The target is a bacterial steroid delta-isomerase.

Target sequence: MTDGASQGAMKAALQAYVDGINRGDAQAVIALFADDAVIEDPVGTPPKRGREIIDWFHQAVAMGAHLVPIGPPRGSHGNAAALAFIVTTDWEGERTSIHSLDTCLFDGMGKIVELKG

Starting nanobody, numbered sequentially along the chain: EVQLLESGGGEVQPGGSLRLSCAASGFTISNAVLHWYRQAPGKQREWVSTITHNGKKVYASSVKGRFTISRDNAKNTLYLQMSSLRAEDTAVYYCAKLLSPYFYGYDNNYWGQGTLVTVKP

The two are predicted to dock like this:
Amino acid sequence: MTDGASQGAMKAALQAYVDGINRGDAQAVIALFADDAVIEDPVGTPPKRGREIIDWFHQAVAMGAHLVPIGPPRGSHGNAAALAFIVTTDWEGERTSIHSLDTCLFDGMGKIVELKG
Amino acid sequence: EVQLLESGGGEVQPGGSLRLSCAASGFTISNAVLHWYRQAPGKQREWVSTITHNGKKVYASSVKGRFTISRDNAKNTLYLQMSSLRAEDTAVYYCAKLLSPYFYGYDNNYWGQGTLVTVKP
């Protein structure tokens, strides 16, 4: 309750994240994030902020990354939500994939302030 | 073995142009994902541009509209055409070959040795 974002709003944001990547719309994906957001993906790598986040999504879209959800977005009673998915891309003439789980924290405006994958 | 050899750096006046080259050997650049990065003195290495295996070109916001990445498959060479150069573009420029599609933006590259570009203040 203290953060203001509803489960429905958080789930919609995660769906918009997938949709934006899959249609190649880096700007739509970037708009989901707060200005001070932090991305740690994969977990254990140096976190990305500001322009690094912008550049990250332009690179991902250019590479042709495609996300296939494994089940619906999952919410919480707090400010956290998660989505599991398969990331696919073409690499050296072959399609490759990995399984990923992203967890996100949201601010009271419904923007992502933290993404961990 | 993979080798990347940059050239074309030098001194230039603000507003000027340079073309950097990166001669590749040990692999065919036509199917590779290739980058330019740069590192200014005292700063971390910064992504500049990428050309993907299917020829898409993407640029950092700081250089978009001024820099053009390209490749010549017959010469197995990657290029960076830089124009409207500014003092903040001063850096060692590196070409790089991406080694894996999943950790890009993470140091998962094979790197050249770099070529220095100096834009006079």
């Amino acid at each position: 309750m203290t953060d203001g974002a509803s489960q429905g709003a958080m789930k919609a944001a995660l769906q918009a994240y997938v949709d934006g990547i899959n249609r190649g719309d880096a700007q739509a994906v970037i708009a989901l994030f707060a200005d001070d957001a932090v991305i740690e993906d994969p977990v254990g790598t140096p976190p990305k902020r500001g322009r690094e986040i912008i550049d990250w999504f332009h690179q991902a879209v250019a590479m042709g990354a495609h996300l296939v959800p494994i089940g619906p977005p999952r919410g919480s009673h707090g400010n956290a939500a998660a989505l599991a998915f398969i990331v696919t891309t073409d690499w050296e003439g072959e399609r490759t994939s990995i399984h990923s789980l992203d967890t996100c924290l949201f601010d009271g405006m419904g923007k992502i302030v933290e993404l961990k994958g | 073995e993979v080798q990347l050899l940059e050239s074309g750096g030098g001194e230039v006046q603000p507003g000027g142009s340079l073309r950097l080259s990166c001669a590749a050997s040990g692999f065919t650049i036509s199917n590779a994902v290739l980058h330019w990065y740069r590192q200014a003195p005292g700063k971390q290495r910064e992504w500049v541009s990428t050309i993907t295996h299917n020829g898409k070109k993407v640029y950092a916001s700081s250089v978009k509209g001024r820099f053009t990445i390209s490749r010549d498959n017959a010469k197995n060479t990657l290029y960076l055409q830089m124009s409207s150069l500014r003092a903040e573009d001063t850096a060692v420029y590196y070409c790089a070959k991406l080694l894996s599609p999943y950790f890009y933006g993470y140091d998962n590259n094979y790197w050249g040795q770099g070529t220095l570009v100096t834009v006079k203040p």

All structures and binding effects described here come from computation rather than measurement.

## Round 1: Y104F

The CDR3 swap Y104F leaves predicted affinity about level, and the starting design remains the running best. Tyr104 rests against the target's helical Ala60 and Met63. Phenylalanine keeps these contacts and adds Trp56 and Gln59, so the hydroxyl seems dispensable in this setting.

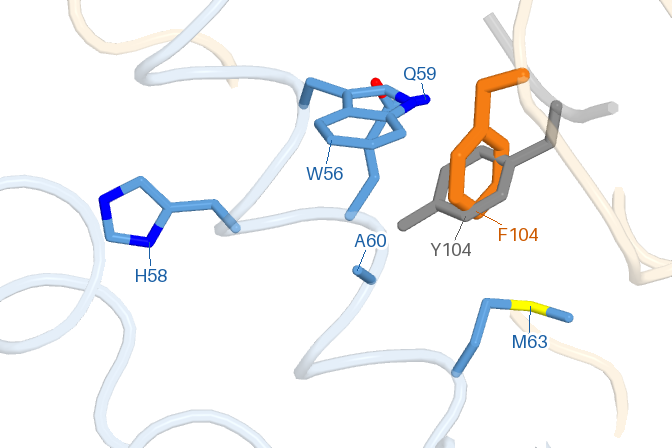
Y104F, with the old side chain in gray, the new in orange, and target Trp56, Gln59, Ala60 and Met63 in blue. The close-ups each come from a single predicted structure, whose polar contacts are dashed; the text counts only contacts that most of the models share.

## Round 2: L99R, Y102F, F103N, Y106P

Together, the CDR3 swaps L99R, Y102F, F103N and Y106P outperform the start in silico and give a new running best. Phe102 gives up the tyrosine's hydrogen bonds to target Thr96 and Ser97, but stays on the same strands and reaches Val87. Asn103 keeps target Pro42 and adds Trp56. Positions 99 and 106 hardly engage the target before or after. The loop may fit more snugly, though no single swap can be credited.

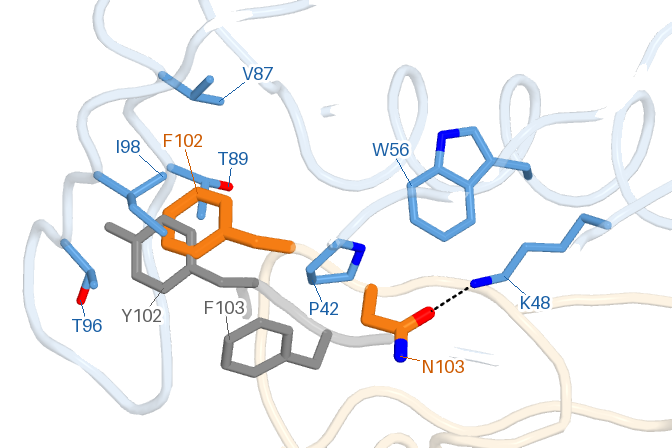
Y102F and F103N beside target Pro42, Trp56, Val87 and Thr96.

## Round 3: F102Y, N103Y

With F102Y and N103Y in CDR3, predicted affinity is lower, and neither is kept. Of the target strand residues that Phe102 covers, Tyr102 retains only Ile98, while Tyr103 trades target Trp56 for Thr45. A bulky residue at 103 may pull its neighbour off the strands.

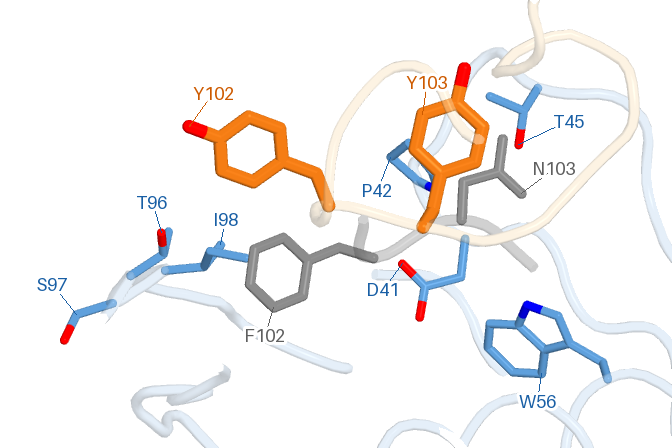
F102Y and N103Y near target Pro42, Thr45, Trp56 and Ile98.

## Round 4: N31R, L98R

N31R in CDR1 and L98R in CDR3 make the modelled interaction much stronger, and both join the running best. Where Asn31 only grazes the target, Arg31 hydrogen-bonds to the backbone of Glu92. Arg98 loses the leucine's contact with target Met63 but stays against Trp91 and hydrogen-bonds to Gln59. The binder's framework Gln44 also gains bonds to the backbone of target Arg49 and Arg51. Arginine plausibly suits position 98 because its long stem can lie along a ring while its tip reaches a polar partner.

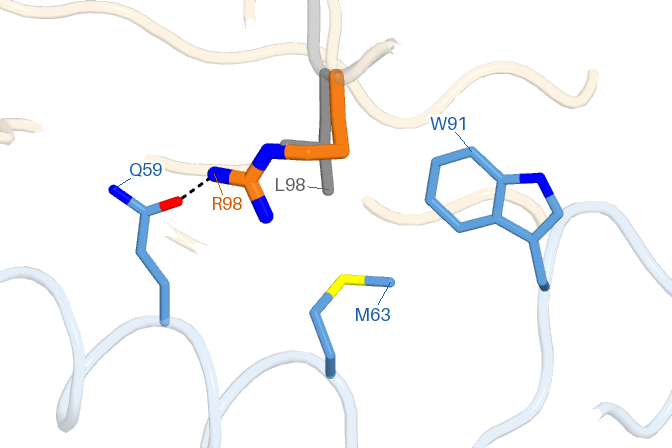
L98R among target Gln59, Met63 and Trp91.

## Round 5: V33A

V33A, in CDR1, scores above the running best and is carried forward. Valine touches target Met63 and Trp91, whereas alanine touches only Met63. Nearby, target Gln59 gains a hydrogen bond from binder Thr50 and loses one from Tyr37. The smaller side chain may let its neighbours settle more favorably.

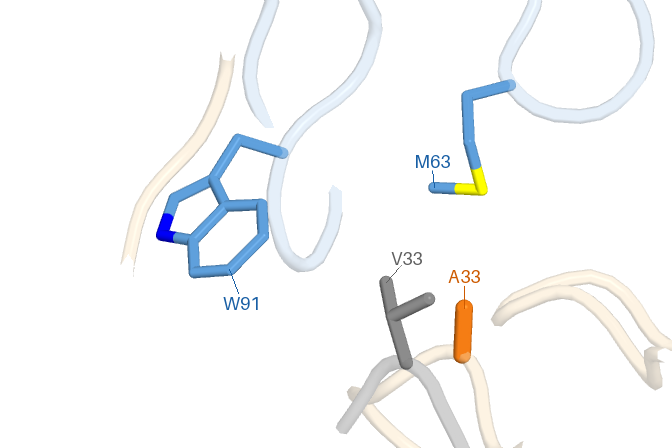
V33A next to target Met63 and Trp91.

## Round 6: R31N, R98L, F102Y, N103F

Restoring starting residues through R31N, R98L, F102Y and N103F lowers predicted affinity sharply, so the running best stands. The arginines' hydrogen bonds to target Glu92 and Gln59 disappear, as do the bonds from binder Gln44 to the target backbone. Phe103 loses target Trp56, and Tyr102 again holds only Ile98. This echoes round 3, which also places a ring at 103, but the loss cannot be divided among the swaps.

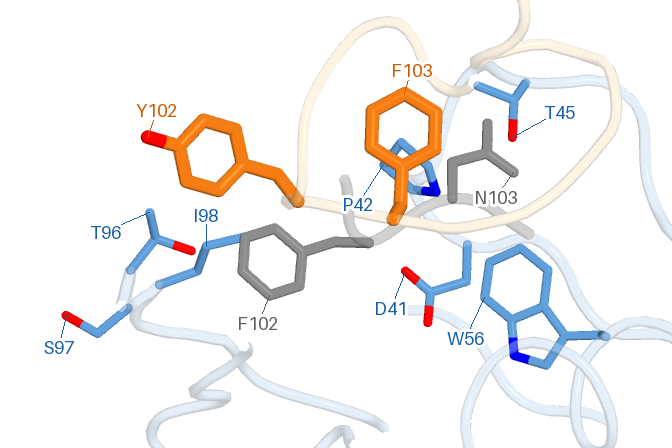
F102Y and N103F with target Pro42, Trp56, Thr96 and Ile98.

## Round 7: T50L, F102L

The pair T50L in CDR2 and F102L in CDR3 underperforms by a wide margin in silico and is dropped. Leu50 lies against target Gln59 and Met63, but its side chain cannot replace the threonine's hydrogen bond to Gln59. Leu102 reaches only target Ile98, whereas phenylalanine spans Val87 to Thr89 and Thr96 to Ile98. The missing polar partner, the missing flat ring or both could be responsible.

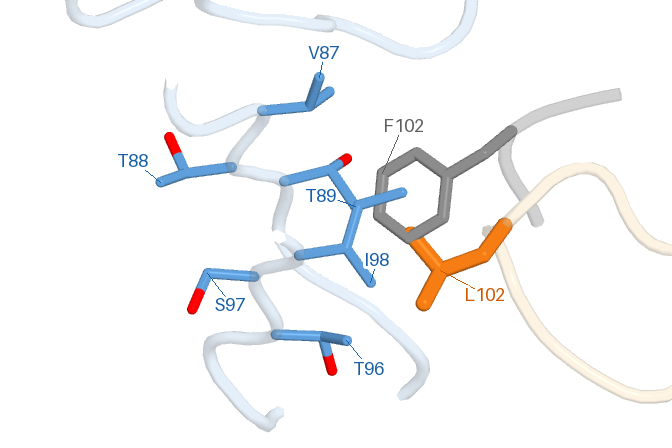
F102L against target Val87 to Thr89 and Thr96 to Ile98.

## Round 8: N103W

N103W alone, in CDR3, scores far below the running best, and Asn103 stays. Both residues touch target Pro42 and Trp56, so the contacts do not explain the drop. Taken with the tyrosine and phenylalanine variants, the result suggests that this site tolerates large aromatic side chains poorly.

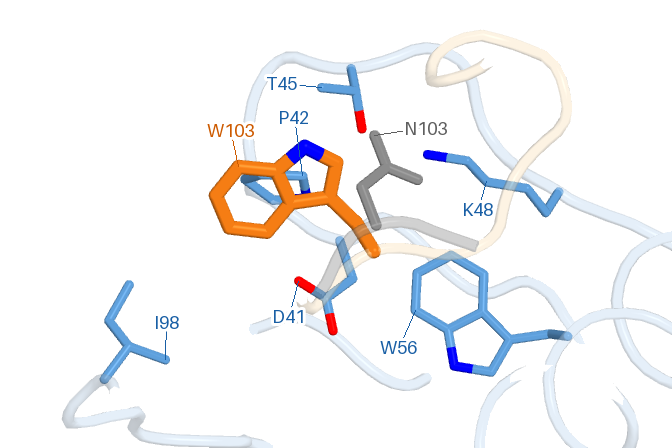
N103W beside target Asp41, Pro42 and Trp56.

## Round 9: R98E

The modelled interaction becomes much weaker with the CDR3 swap R98E, which is discarded. Glu98 touches target Trp91 and Met63 but lacks the arginine's hydrogen bond to Gln59. Binder His35 also loses its bond to Gln59, and Gln44 its bond to target Arg49. This isolated swap points to Arg98 as a support for the wider polar network, although the new negative charge may itself be unwelcome near the target's Asp90 and Glu92.

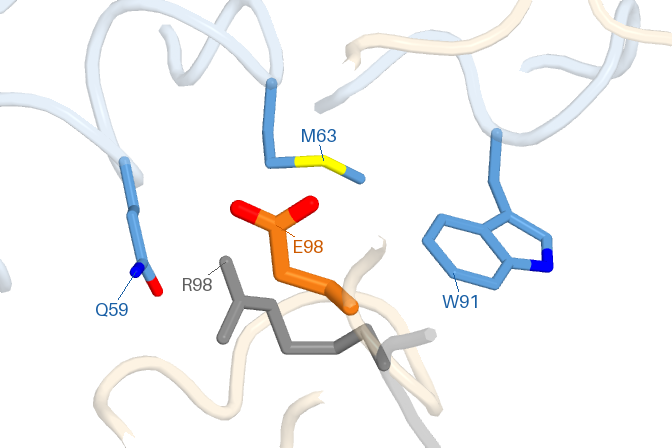
R98E with target Gln59, Met63 and Trp91.

## Round 10: R98V, Y104F

Predicted affinity is far lower when CDR3 carries R98V and Y104F, and the running best is unchanged. Val98 keeps target Trp91 but cannot bond to Gln59 through its side chain, and binder Gln44 lets go of target Arg49 and Arg51. Phe104 preserves the tyrosine's contacts and adds a backbone hydrogen bond to Gln59. Since Y104F is neutral in the starting design, R98V is the likelier cause.

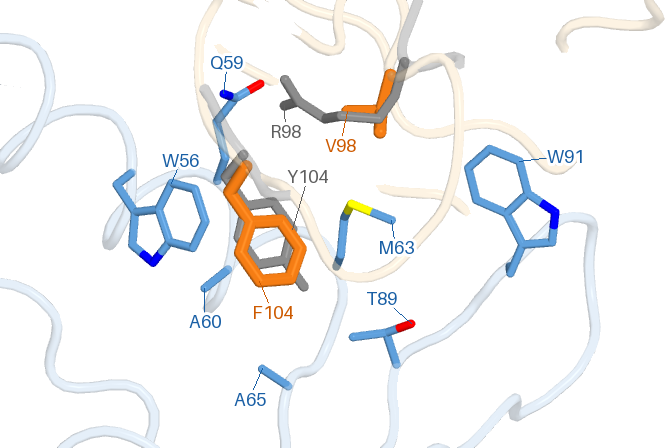
Y104F and R98V among target Trp56, Gln59, Met63 and Trp91.

## Round 11: K97G, S100G, P101D, D107I

The CDR3 set K97G, S100G, P101D and D107I scores far below the running best and is set aside. Beforehand, Lys97 and Asp107 form salt bridges with target Glu92 and Lys48, respectively, and Pro101 leans on Trp91, which Ser100 merely brushes. The variant cannot be placed reliably on the target, so its contacts are unknown. Lost charge pairs and a loop loosened by glycines are plausible causes.

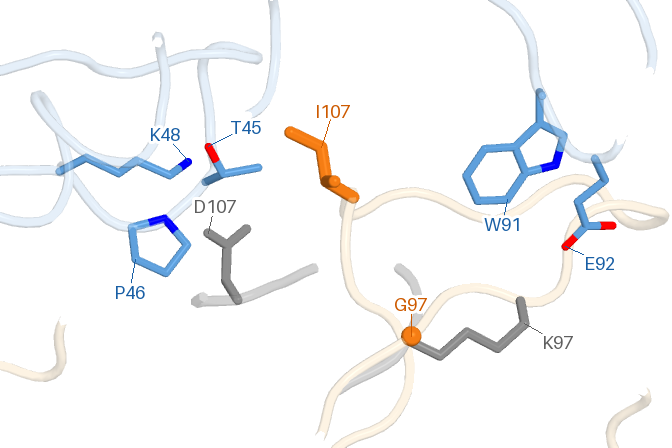
D107I and K97G near target Pro46, Lys48 and Glu92, with the variant laid onto the earlier design's pose.

## Round 12: H53N

H53N in CDR2 makes little difference to predicted affinity and is not adopted. Histidine sits against target Asp90 and Gly93, while asparagine hydrogen-bonds to Asp90. One kind of contact appears to compensate for the other.

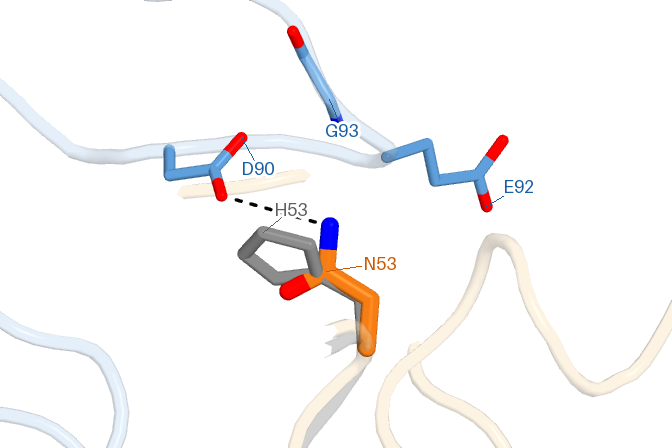
H53N beside target Asp90, Glu92 and Gly93.

## Round 13: R98K, G105Q

With R98K and G105Q in CDR3, the design underperforms heavily in silico, and both are left behind. Lys98 retains the positive charge and the contact with target Trp91, but not the hydrogen bond to Gln59. Position 105 only skims the target with either residue, though binder Asn103 loses target Trp56. Charge alone may be insufficient at 98, or the loop may need glycine's flexibility at 105.

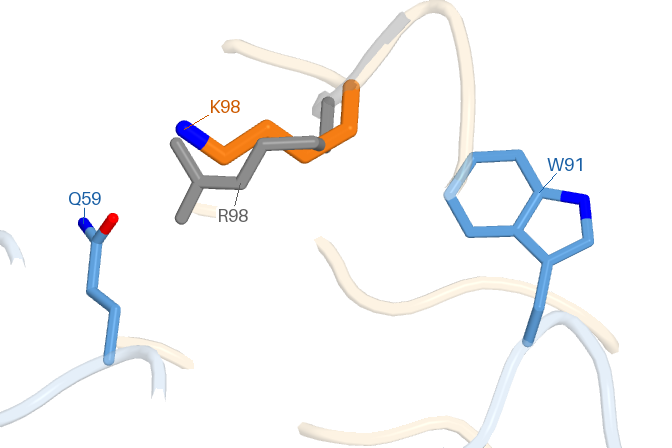
R98K with target Gln59 and Trp91.

## Round 14: A32R

The CDR1 swap A32R scores about level with the running best, which keeps Ala32. Alanine scarcely reaches target Glu92, and arginine forms a salt bridge with it. However, binder Arg31 loses its hydrogen bond to that residue's backbone, so gain and loss may cancel.

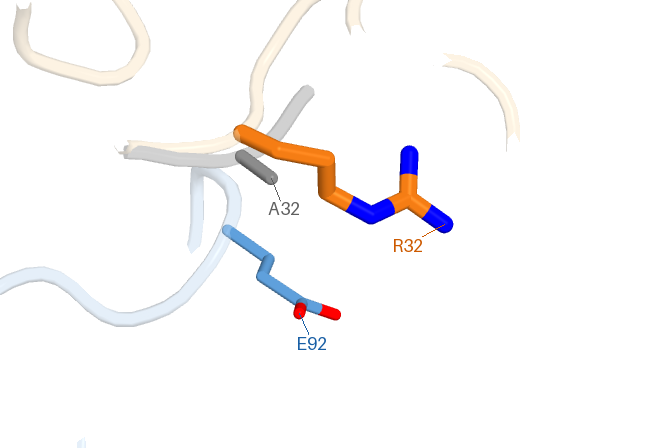
A32R next to target Glu92.

## Round 15: Y104H

Y104H in CDR3 greatly weakens the modelled interaction, so Tyr104 stays. Tyrosine covers target Trp56, Gln59, Ala60 and Met63, while histidine keeps only Trp56. Binder His35 and Gln44 also lose their hydrogen bonds to the target. The smaller, more polar ring seems a poor match for this largely hydrophobic helix face.

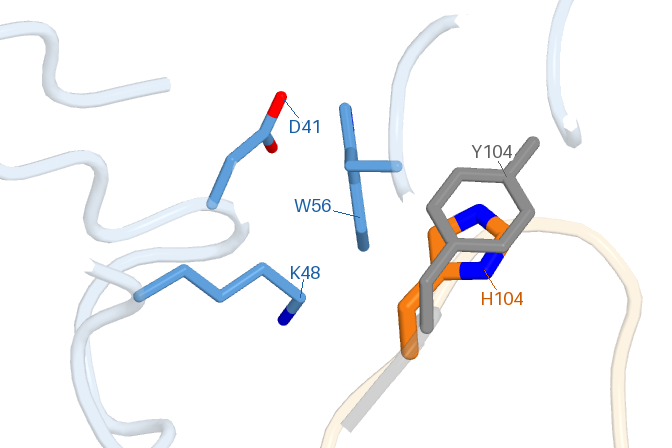
Y104H near target Asp41, Lys48 and Trp56, with the old binder laid onto the new pose.

## Round 16: F102Y

On its own, F102Y in CDR3 leaves predicted affinity essentially unchanged, and Phe102 is retained. Tyrosine covers the same target strand residues except Thr88 and adds hydrogen bonds to Thr96 and Ser97, which perhaps only repay the cost of taking its hydroxyl out of water. Either ring seems to serve, suggesting that the outcomes of rounds 2, 3 and 6 owe more to the accompanying swaps.

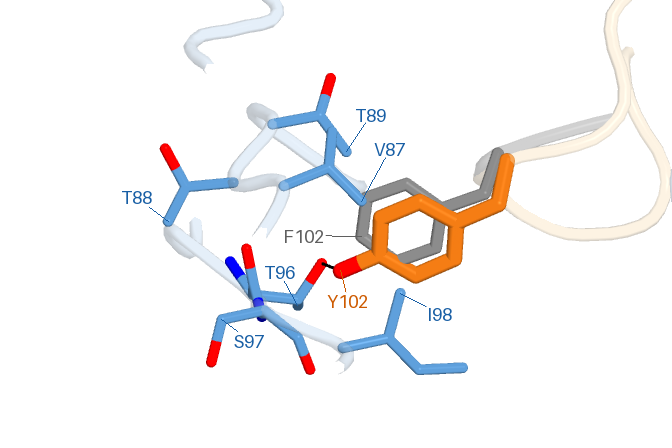
F102Y against target Val87 to Thr89 and Thr96 to Ile98.

## What the predictions favor

The best design overall is that of round 5, which carries N31R, V33A, L98R, L99R, Y102F, F103N and Y106P. Its predicted affinity is far higher than that of the start, and its interface is modelled with confidence.

Final sequence: EVQLLESGGGEVQPGGSLRLSCAASGFTISRAALHWYRQAPGKQREWVSTITHNGKKVYASSVKGRFTISRDNAKNTLYLQMSSLRAEDTAVYYCAKRRSPFNYGPDNNYWGQGTLVTVKP

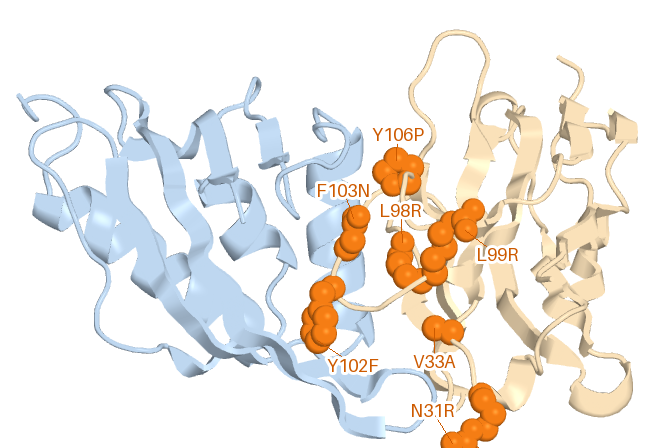
The final complex, with the target in pale blue, the binder in pale orange and side chains that differ from the start as orange spheres.

The predictions favor a binder whose CDR3 presents two aromatic rings: phenylalanine or tyrosine at 102 across the target's strands, and tyrosine, or probably phenylalanine, at 104 on the helix from Trp56 to Met63. Between them, position 103 does best with the compact, polar asparagine, and in CDR1 alanine is preferred to valine at 33.

Arginine is the favored residue at binder position 98, where it lies on target Trp91 and joins binder His35 and Thr50 in bonding to target Gln59. Around this centre, binder Arg31 and Gln44 bond to the target backbone, while Glu46, Lys97 and Asp107 pair with target Arg51, Glu92 and Lys48, although none of these outer contacts is tested by a lone swap. New polar contacts from positions 32 and 53 bring no clear predicted gain.

Single swaps argue most directly against glutamate at 98, tryptophan at 103 and histidine at 104. With less certainty, the combined swaps also argue against other replacements of Arg98, other rings at 103, leucine at 50 or 102, and removal of the CDR3 salt bridges.